Substitutions in a minibinder against sarcosine oxidase subunit gamma

The target was sarcosine oxidase subunit gamma from Nocardiaceae.

Target sequence: MADRLAARSPLAETVLPDSSAVRIVEEPFLAGIDLWVDPSGPGGAAASTELGTELPGPGRVAEGTNTTAIWLGPEEWLIIGAALDPVELEHRLGSAVREHRGAATDVSAQRTSLRLSGSRARDVLAKGCSIDLHPRVFPAGSTVQTMLAMAGMILIACDDTGTDYRILVRSSFARYLAAWLTDAAEEYTDAG

Starting minibinder: MRRRRSRRREELDEILMEMDEVLDKAARAVFKQIRESGGDSEEGYELLHIIQRLQEFIYELMQ

Predicted structure:
């Protein structure tokens, strides 16, 4: 049990594309808290105070003090943050919302994150994702839960040019999706 | 060279993936019950914690 704190990331030994056309980097060990609360009530206000941002609405993310809040549904958000203690974050959010019929659960092990960037990043996604990702309809701060090939993902647009994305994927599908992305990127990263 | 897993290990991984999906559905159902029943069910919050712990072990086993 104590040795779990030295855990390896799902993709620790995976080689990923690294070119100006397509770059993929794992963002492992994000704290992740699944937050349930009525956003229009005192629980939502308390959660917003803890996070340093109002909870985002449908299809959006919001940047807090040291977290990103990701809308997953009318009363559900995923709260992520780098270099945070997930036990402490769960406690703070849980304490803020529990008396208001909310809940916060540490789900940090549930997913890993892939940062996909480059001039052809959107083209790679288009090979396996049916959602229209054109920046006009999917600008910076947009999020959607959808499929990429055979894996469910939470996709976040990180810029307004379709060249920088965050992909949150279940740990059990991380190697599958990394391989799929590498293969999908091959025609754009092969300079020969 | 591909690494080969034993047939028994592949069967375990498939079952663990199915368990993870069911646990996800269970957690969402428990969240809904907490909201609908007035939110005072200590058993509901405890069950969420147990689900989260079990999912953590599943992910560790699948590494």
């Amino acid at each position: 049990m104590a040795d779990r704190l030295a855990a390896r990331s799902p993709l620790a030994e995976t080689v990923l594309p690294d070119s100006s056309a397509v770059r993929i980097v794992e963002e492992p060990f994000l704290a992740g808290i699944d937050l349930w609360v009525d956003p229009s009530g005192p629980g939502g206000a308390a959660a917003s105070t803890e996070l340093g941002t109002e909870l985002p609405g449908p299809g959006r993310v919001a940047e807090g003090t040291n977290t990103t809040a990701i809308w997953l549904g009318p009363e559900e958000w995923l709260i992520i943050g780098a270099a945070l203690d997930p036990v402490e974050l769960e406690h703070r959010l849980g304490s803020a919302v529990r008396e208001h019929r909310g809940a916060a659960t540490d789900v940090s092990a549930q997913r890993t994150s892939l940062r996909l960037s480059g001039s052809r990043a959107r083209d790679v996604l288009a090979k396996g994702c049916s959602i229209d990702l054109h920046p006009r309809v999917f600008p910076a701060g947009s999020t959607v839960q959808t499929m990429l090939a055979m894996a469910g993902m939470i996709l976040i647009a990180c810029d307004d040019t379709g060249t920088d994305y965050r992909i949150l994927v279940r740990s059990s599908f991380a190697r599958y999706l990394a391989a799929w992305l590498t293969d999908a990127a091959e025609e754009y990263t092969d300079a020969g | 060279m591909r690494r080969r897993r034993s047939r028994r290990r592949e069967e375990l991984d498939e079952i663990l993936m199915e368990m993870d999906e069911v646990l996800d559905k269970a957690a969402r159902a428990v969240f809904k019950q907490i909201r609908e029943s007035g939110g005072d069910s200590e058993e509901g919050y405890e069950l969420l914690h147990i689900i989260q712990r079990l999912q953590e072990f599943i992910y560790e086993l699948m590494q």

All structures and binding effects described here were predicted by computation, and none was measured in a laboratory.

The first mutant combined F31M in the binder's first helix with Y45G in its second. After these substitutions, the predicted affinity for the target was lower. Neither the starting design nor the mutant could be placed on the target with confidence, so there were no reliable contacts to compare. Both changes removed an aromatic ring, and glycine tends to destabilize a helix, but their effects could not be separated. The starting design remained the parent, the design on which the next mutant was built.

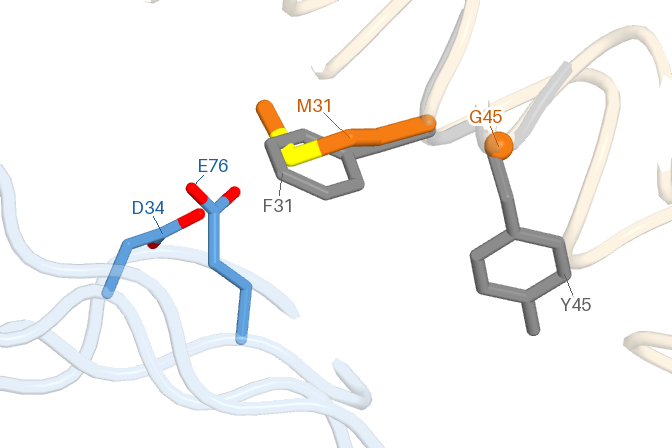
F31M and Y45G, with the old binder laid onto the new pose near target D34 and E76; old side chains are gray, new ones orange and target residues blue. Only one of the repeated predictions is pictured each time, with dashes for its possible hydrogen bonds; only those that persist from model to model count as bonds in the text.

The next mutant carried R35I, in the first helix. Predicted affinity for this variant went up. Where the parent had no dependable placement, the mutant had a defined one, with I35 packed against target W36, G102 and A103. A tryptophan ring and small neighbors offer a largely nonpolar surface, which probably suited a compact hydrocarbon side chain better than a long, charged arginine. R35I was kept, and this mutant became the parent.

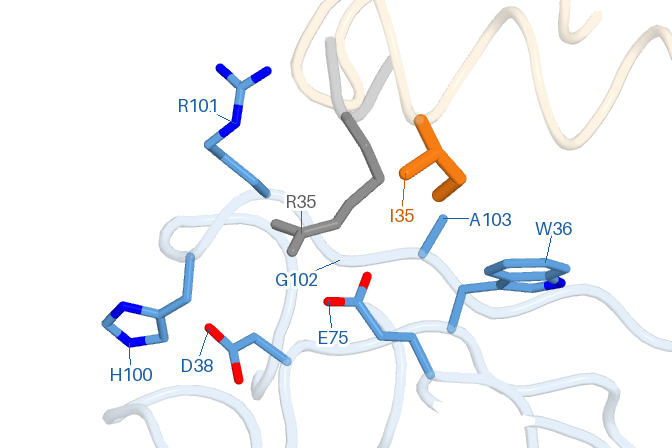
R35I, with target W36, G102, A103 and their neighbors.

R9A and F31Y were then made together in the first helix. Modelled binding after this pair was much weaker, and the binder no longer docked convincingly. In the parent, R9 had made no consistent contact with the target, whereas F31 lay against target D34, W36, A103, A104 and T105. Tyrosine adds a hydroxyl that needs both room and a hydrogen-bonding partner, and so close a fit may have offered neither. A contribution from R9A could not be excluded, and both were dropped.

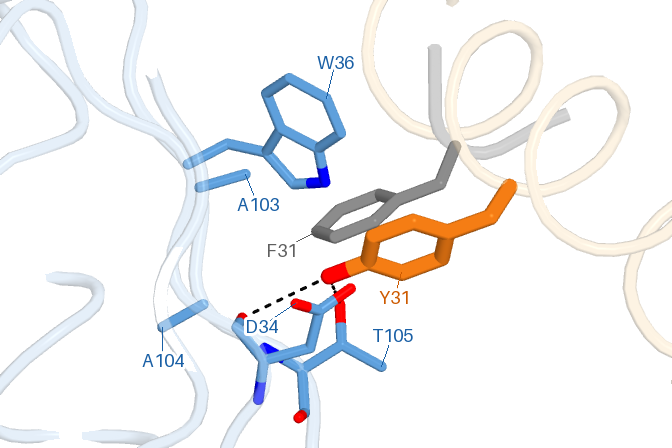
F31Y, with target D34, W36, A103, A104 and T105.

M62Q changed a residue near the end of the second helix. After it, the computed affinity was far lower. M62 had packed against target S172 and shared a backbone hydrogen bond with target R175, but the mutant had no reliable pose. Glutamine is similar to methionine in length and much more polar, so this parent may have depended on the methionine's nonpolar packing. The parent was retained.

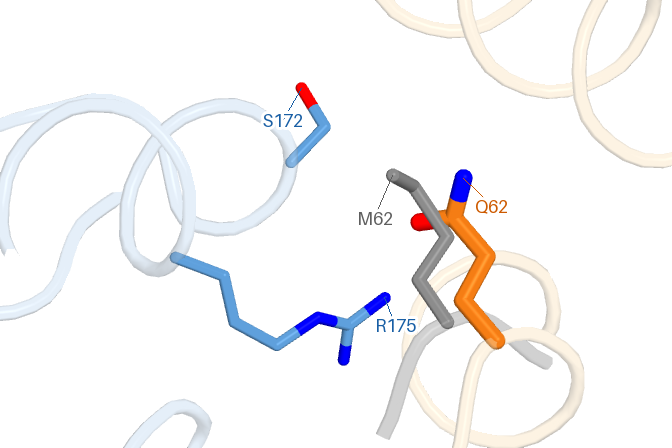
M62Q, with target S172 and R175.

Y59A shortened a side chain one turn earlier in the same helix. Predicted affinity for this variant went down sharply. The tyrosine had reached across target A109, Q110, S171 and S172, and with alanine the binder's placement became uncertain. A lone methyl group was probably too small to keep useful packing there. The substitution was discarded.

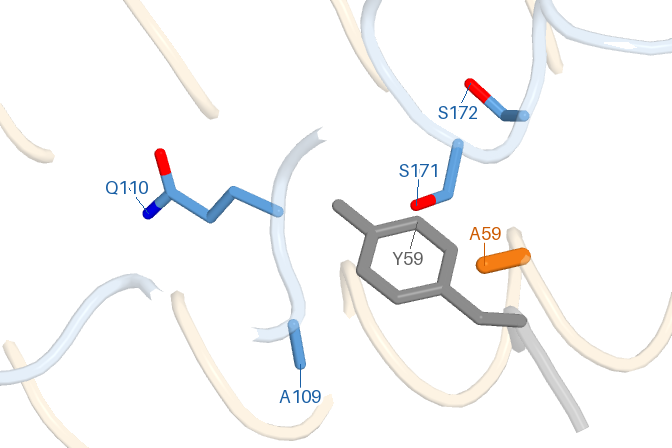
Y59A, with target A109, Q110, S171 and S172.

R5K exchanged one positive side chain for another near the start of the first helix. Binding after R5K was expected to be weaker. Binder R5 had sat close to target R175, a like charge, while K5 made no lasting contact with the target. Farther along the helix, I35 lost its packing against target A103. Separating like charges would ordinarily help, so the local contacts did not explain the result, although the distant loss suggested a shift in the pose. R5 stayed.

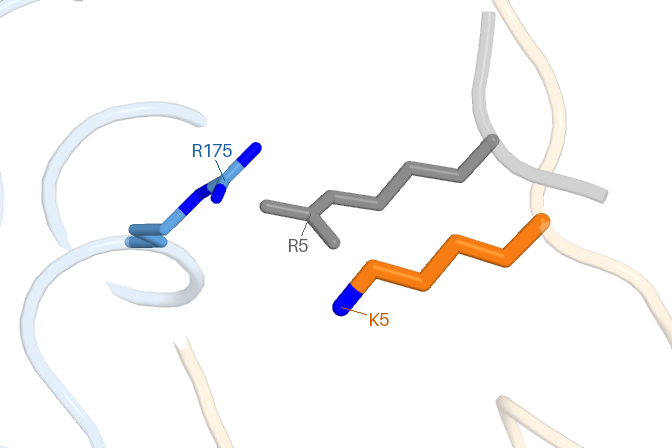
R5K, with target R175.

The next mutant paired E21D with D24Y in the first helix. After these substitutions, the predicted affinity was about the same. E21 had packed against target F173, whereas D21 only grazed target R170. D24 had packed against R170 and formed a salt bridge with it. Y24 gave up that bridge, but lay against target Q110 and R170 and hydrogen-bonded to target R111.

The rest of the interface rearranged too. Binder R28 gained a salt bridge with target D34, binder H49 gained a hydrogen bond to target E90, and binder Q52 switched its hydrogen bond from target T105 to D106. Meanwhile, binder I35 and Y59 lost their packing on target A103 and Q110, respectively. The gains and losses appeared to cancel, and the pair was not carried forward.

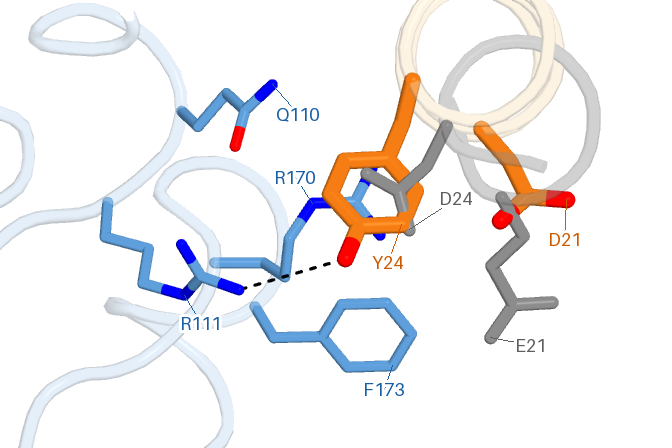
D24Y and E21D, with target Q110, R111, R170 and F173.

E21Y placed an aromatic ring at position 21. Predicted affinity for this variant fell steeply. The glutamate's contact with target F173 gave way to a complex with no trustworthy pose. A tyrosine might seem a natural partner for phenylalanine, but the positively charged target R170 was also nearby. The site probably preferred a smaller, acidic side chain, and the parent kept E21.

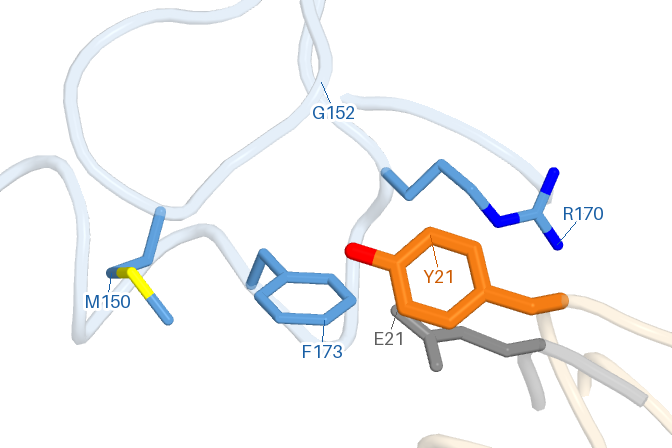
E21Y, with target M150, G152, R170 and F173.

E36A removed an acidic side chain next to I35 in the first helix. Computed binding after E36A was much weaker, and the binder could no longer be positioned with confidence. E36 had only brushed target R101. Longer-range attraction between these opposite charges may have helped, but so light a contact did not account for so large a loss. The substitution was rejected.

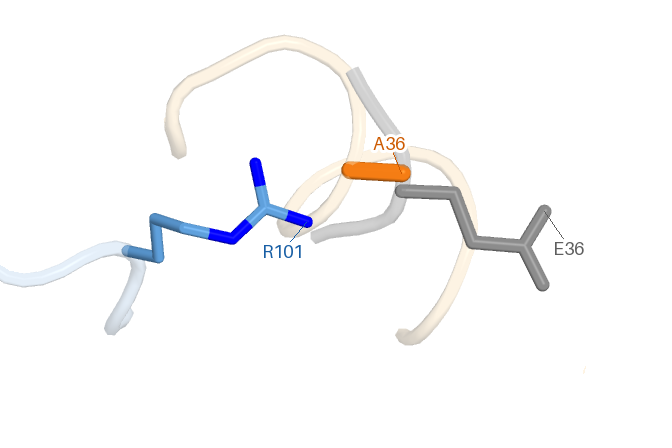
E36A, with target R101.

R5M put an uncharged side chain at position 5. After it, the modelled affinity was far lower. The like-charge pairing with target R175 was gone, but so was any well-defined pose. Both lysine and methionine had now fared worse than arginine, for reasons the contacts did not reveal. The parent still carried only R35I.

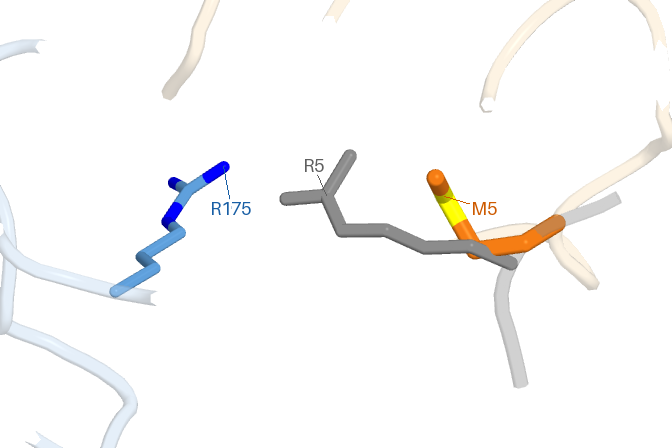
R5M, with the variant laid onto the earlier design's pose beside target R175.

E21D was next combined with A27Y, also in the first helix. Predicted affinity for this variant went up. Like the glutamate before it, D21 packed against target F173, and it also formed a salt bridge with target R170. A27 had made no persistent contact, whereas Y27 hydrogen-bonded to target D34 and packed against target V107, a good use of a side chain with both a polar tip and a nonpolar ring. Binder Q52 lost its hydrogen bond to target T105.

Either substitution, or both, could have produced the gain, since neither was tested alone. D21 had not formed this salt bridge alongside Y24, so its contacts seemed to depend on its neighbors. Both substitutions joined R35I in the new parent.

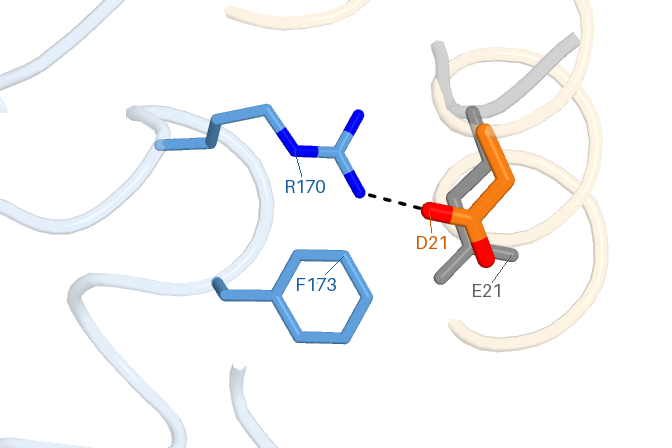
E21D, with target R170 and F173.

Y59V introduced a small, branched side chain in the second helix. Binding after Y59V was predicted to be stronger. In this parent Y59 packed only against target S171, and valine preserved that contact. The ring may have become unnecessary bulk, with valine still supplying packing that alanine could not. That reading was tentative, because Y59A had been made in a different parent and the unchanged contact did not itself explain a gain. V59 was carried forward.

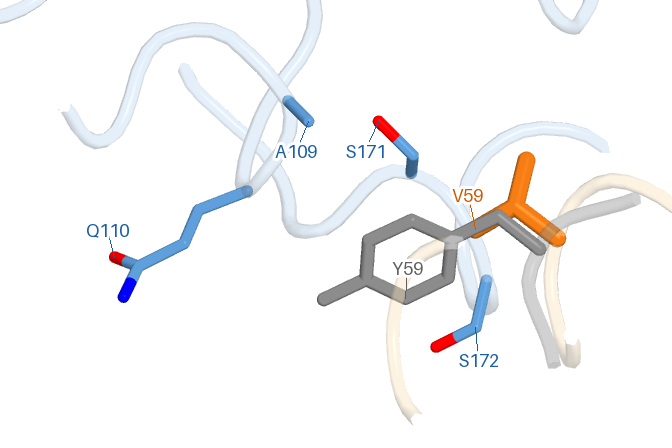
Y59V, with target A109, Q110, S171 and S172.

M62Q was then made in this parent. After it, the computed affinity was higher. Q62 retained the methionine's packing on target S172 and the backbone hydrogen bond with target R175, and added a hydrogen bond to the backbone of S172. The same substitution had been very damaging before E21D, A27Y and Y59V were present. Those changes may have positioned the helix end so that the polar amide could find a partner. This mutant became the parent.

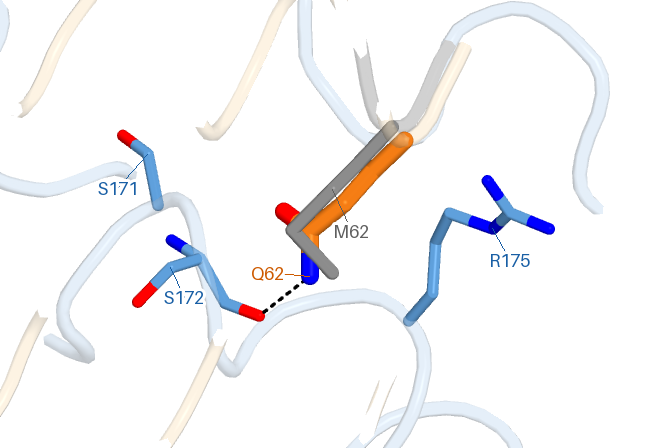
M62Q, with target S171, S172 and R175.

E14R reversed a charge in the first helix. Predicted affinity for this variant stayed about the same. Neither side chain engaged the target consistently, which probably explained the tolerance. The parent was left unchanged.

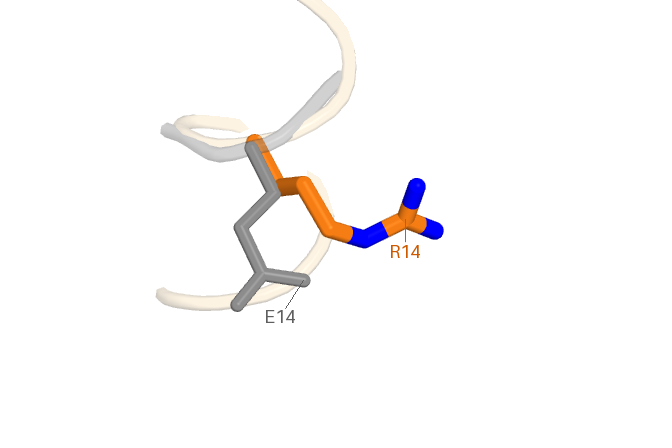
E14R, with no target residue close enough to be drawn.

D21Y replaced the aspartate in the first helix with a tyrosine. Modelled binding after D21Y was weaker. D21 had formed a salt bridge with target R170 and packed against target F173, and Y21 maintained neither contact. Binder D20 also lost its backbone hydrogen bond with R170. Binder D24 gained a salt bridge to that arginine, apparently without making up the loss. Tyrosine had thus done worse than an acidic residue here in both parents, and D21 was retained.

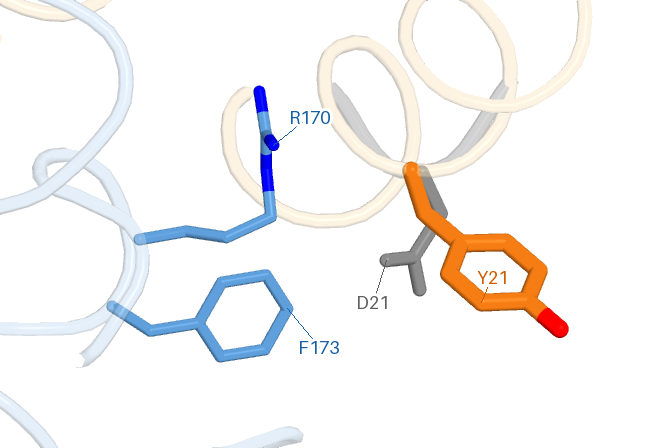
D21Y, with target R170 and F173.

The best design overall carried E21D, A27Y, R35I, Y59V and M62Q. It had a confidently modelled interface and was predicted to bind far better than the starting design.

Final minibinder: MRRRRSRRREELDEILMEMDDVLDKAYRAVFKQIIESGGDSEEGYELLHIIQRLQEFIVELQQ

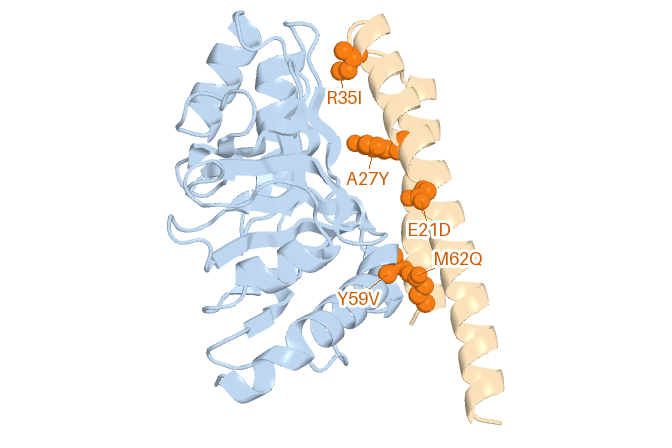
The whole final complex, with the target pale blue, the binder pale orange and the side chains that differ from the start shown as orange spheres.

The predictions favored nonpolar side chains against the target surface around W36 and A103, supplied by binder F31 and I35. Beside that patch, binder Y27 reached target D34 and V107, and binder R28 formed a salt bridge with target E76. Around target R170 they favored acidic residues: binder D20 and D21 formed salt bridges and D24 packed against the arginine, while binder M17 covered target F173 and Y176.

On the second helix, the predictions favored a compact valine at position 59 against target S171 and S172. They favored a hydrogen-bonding glutamine at 62, but only once the changes at 21, 27 and 59 were in place. Binder Q52, R53, E56 and E60 extended the interface to target D106, M1, A109 and L5, respectively, and were never varied.

The predictions argued against tyrosine at binder position 21, arginine at 35 and alanine at 59, and less clearly against replacing F31, which was changed only in double mutants. They also favored leaving binder R5 and E36 alone, even though neither had an obviously valuable contact.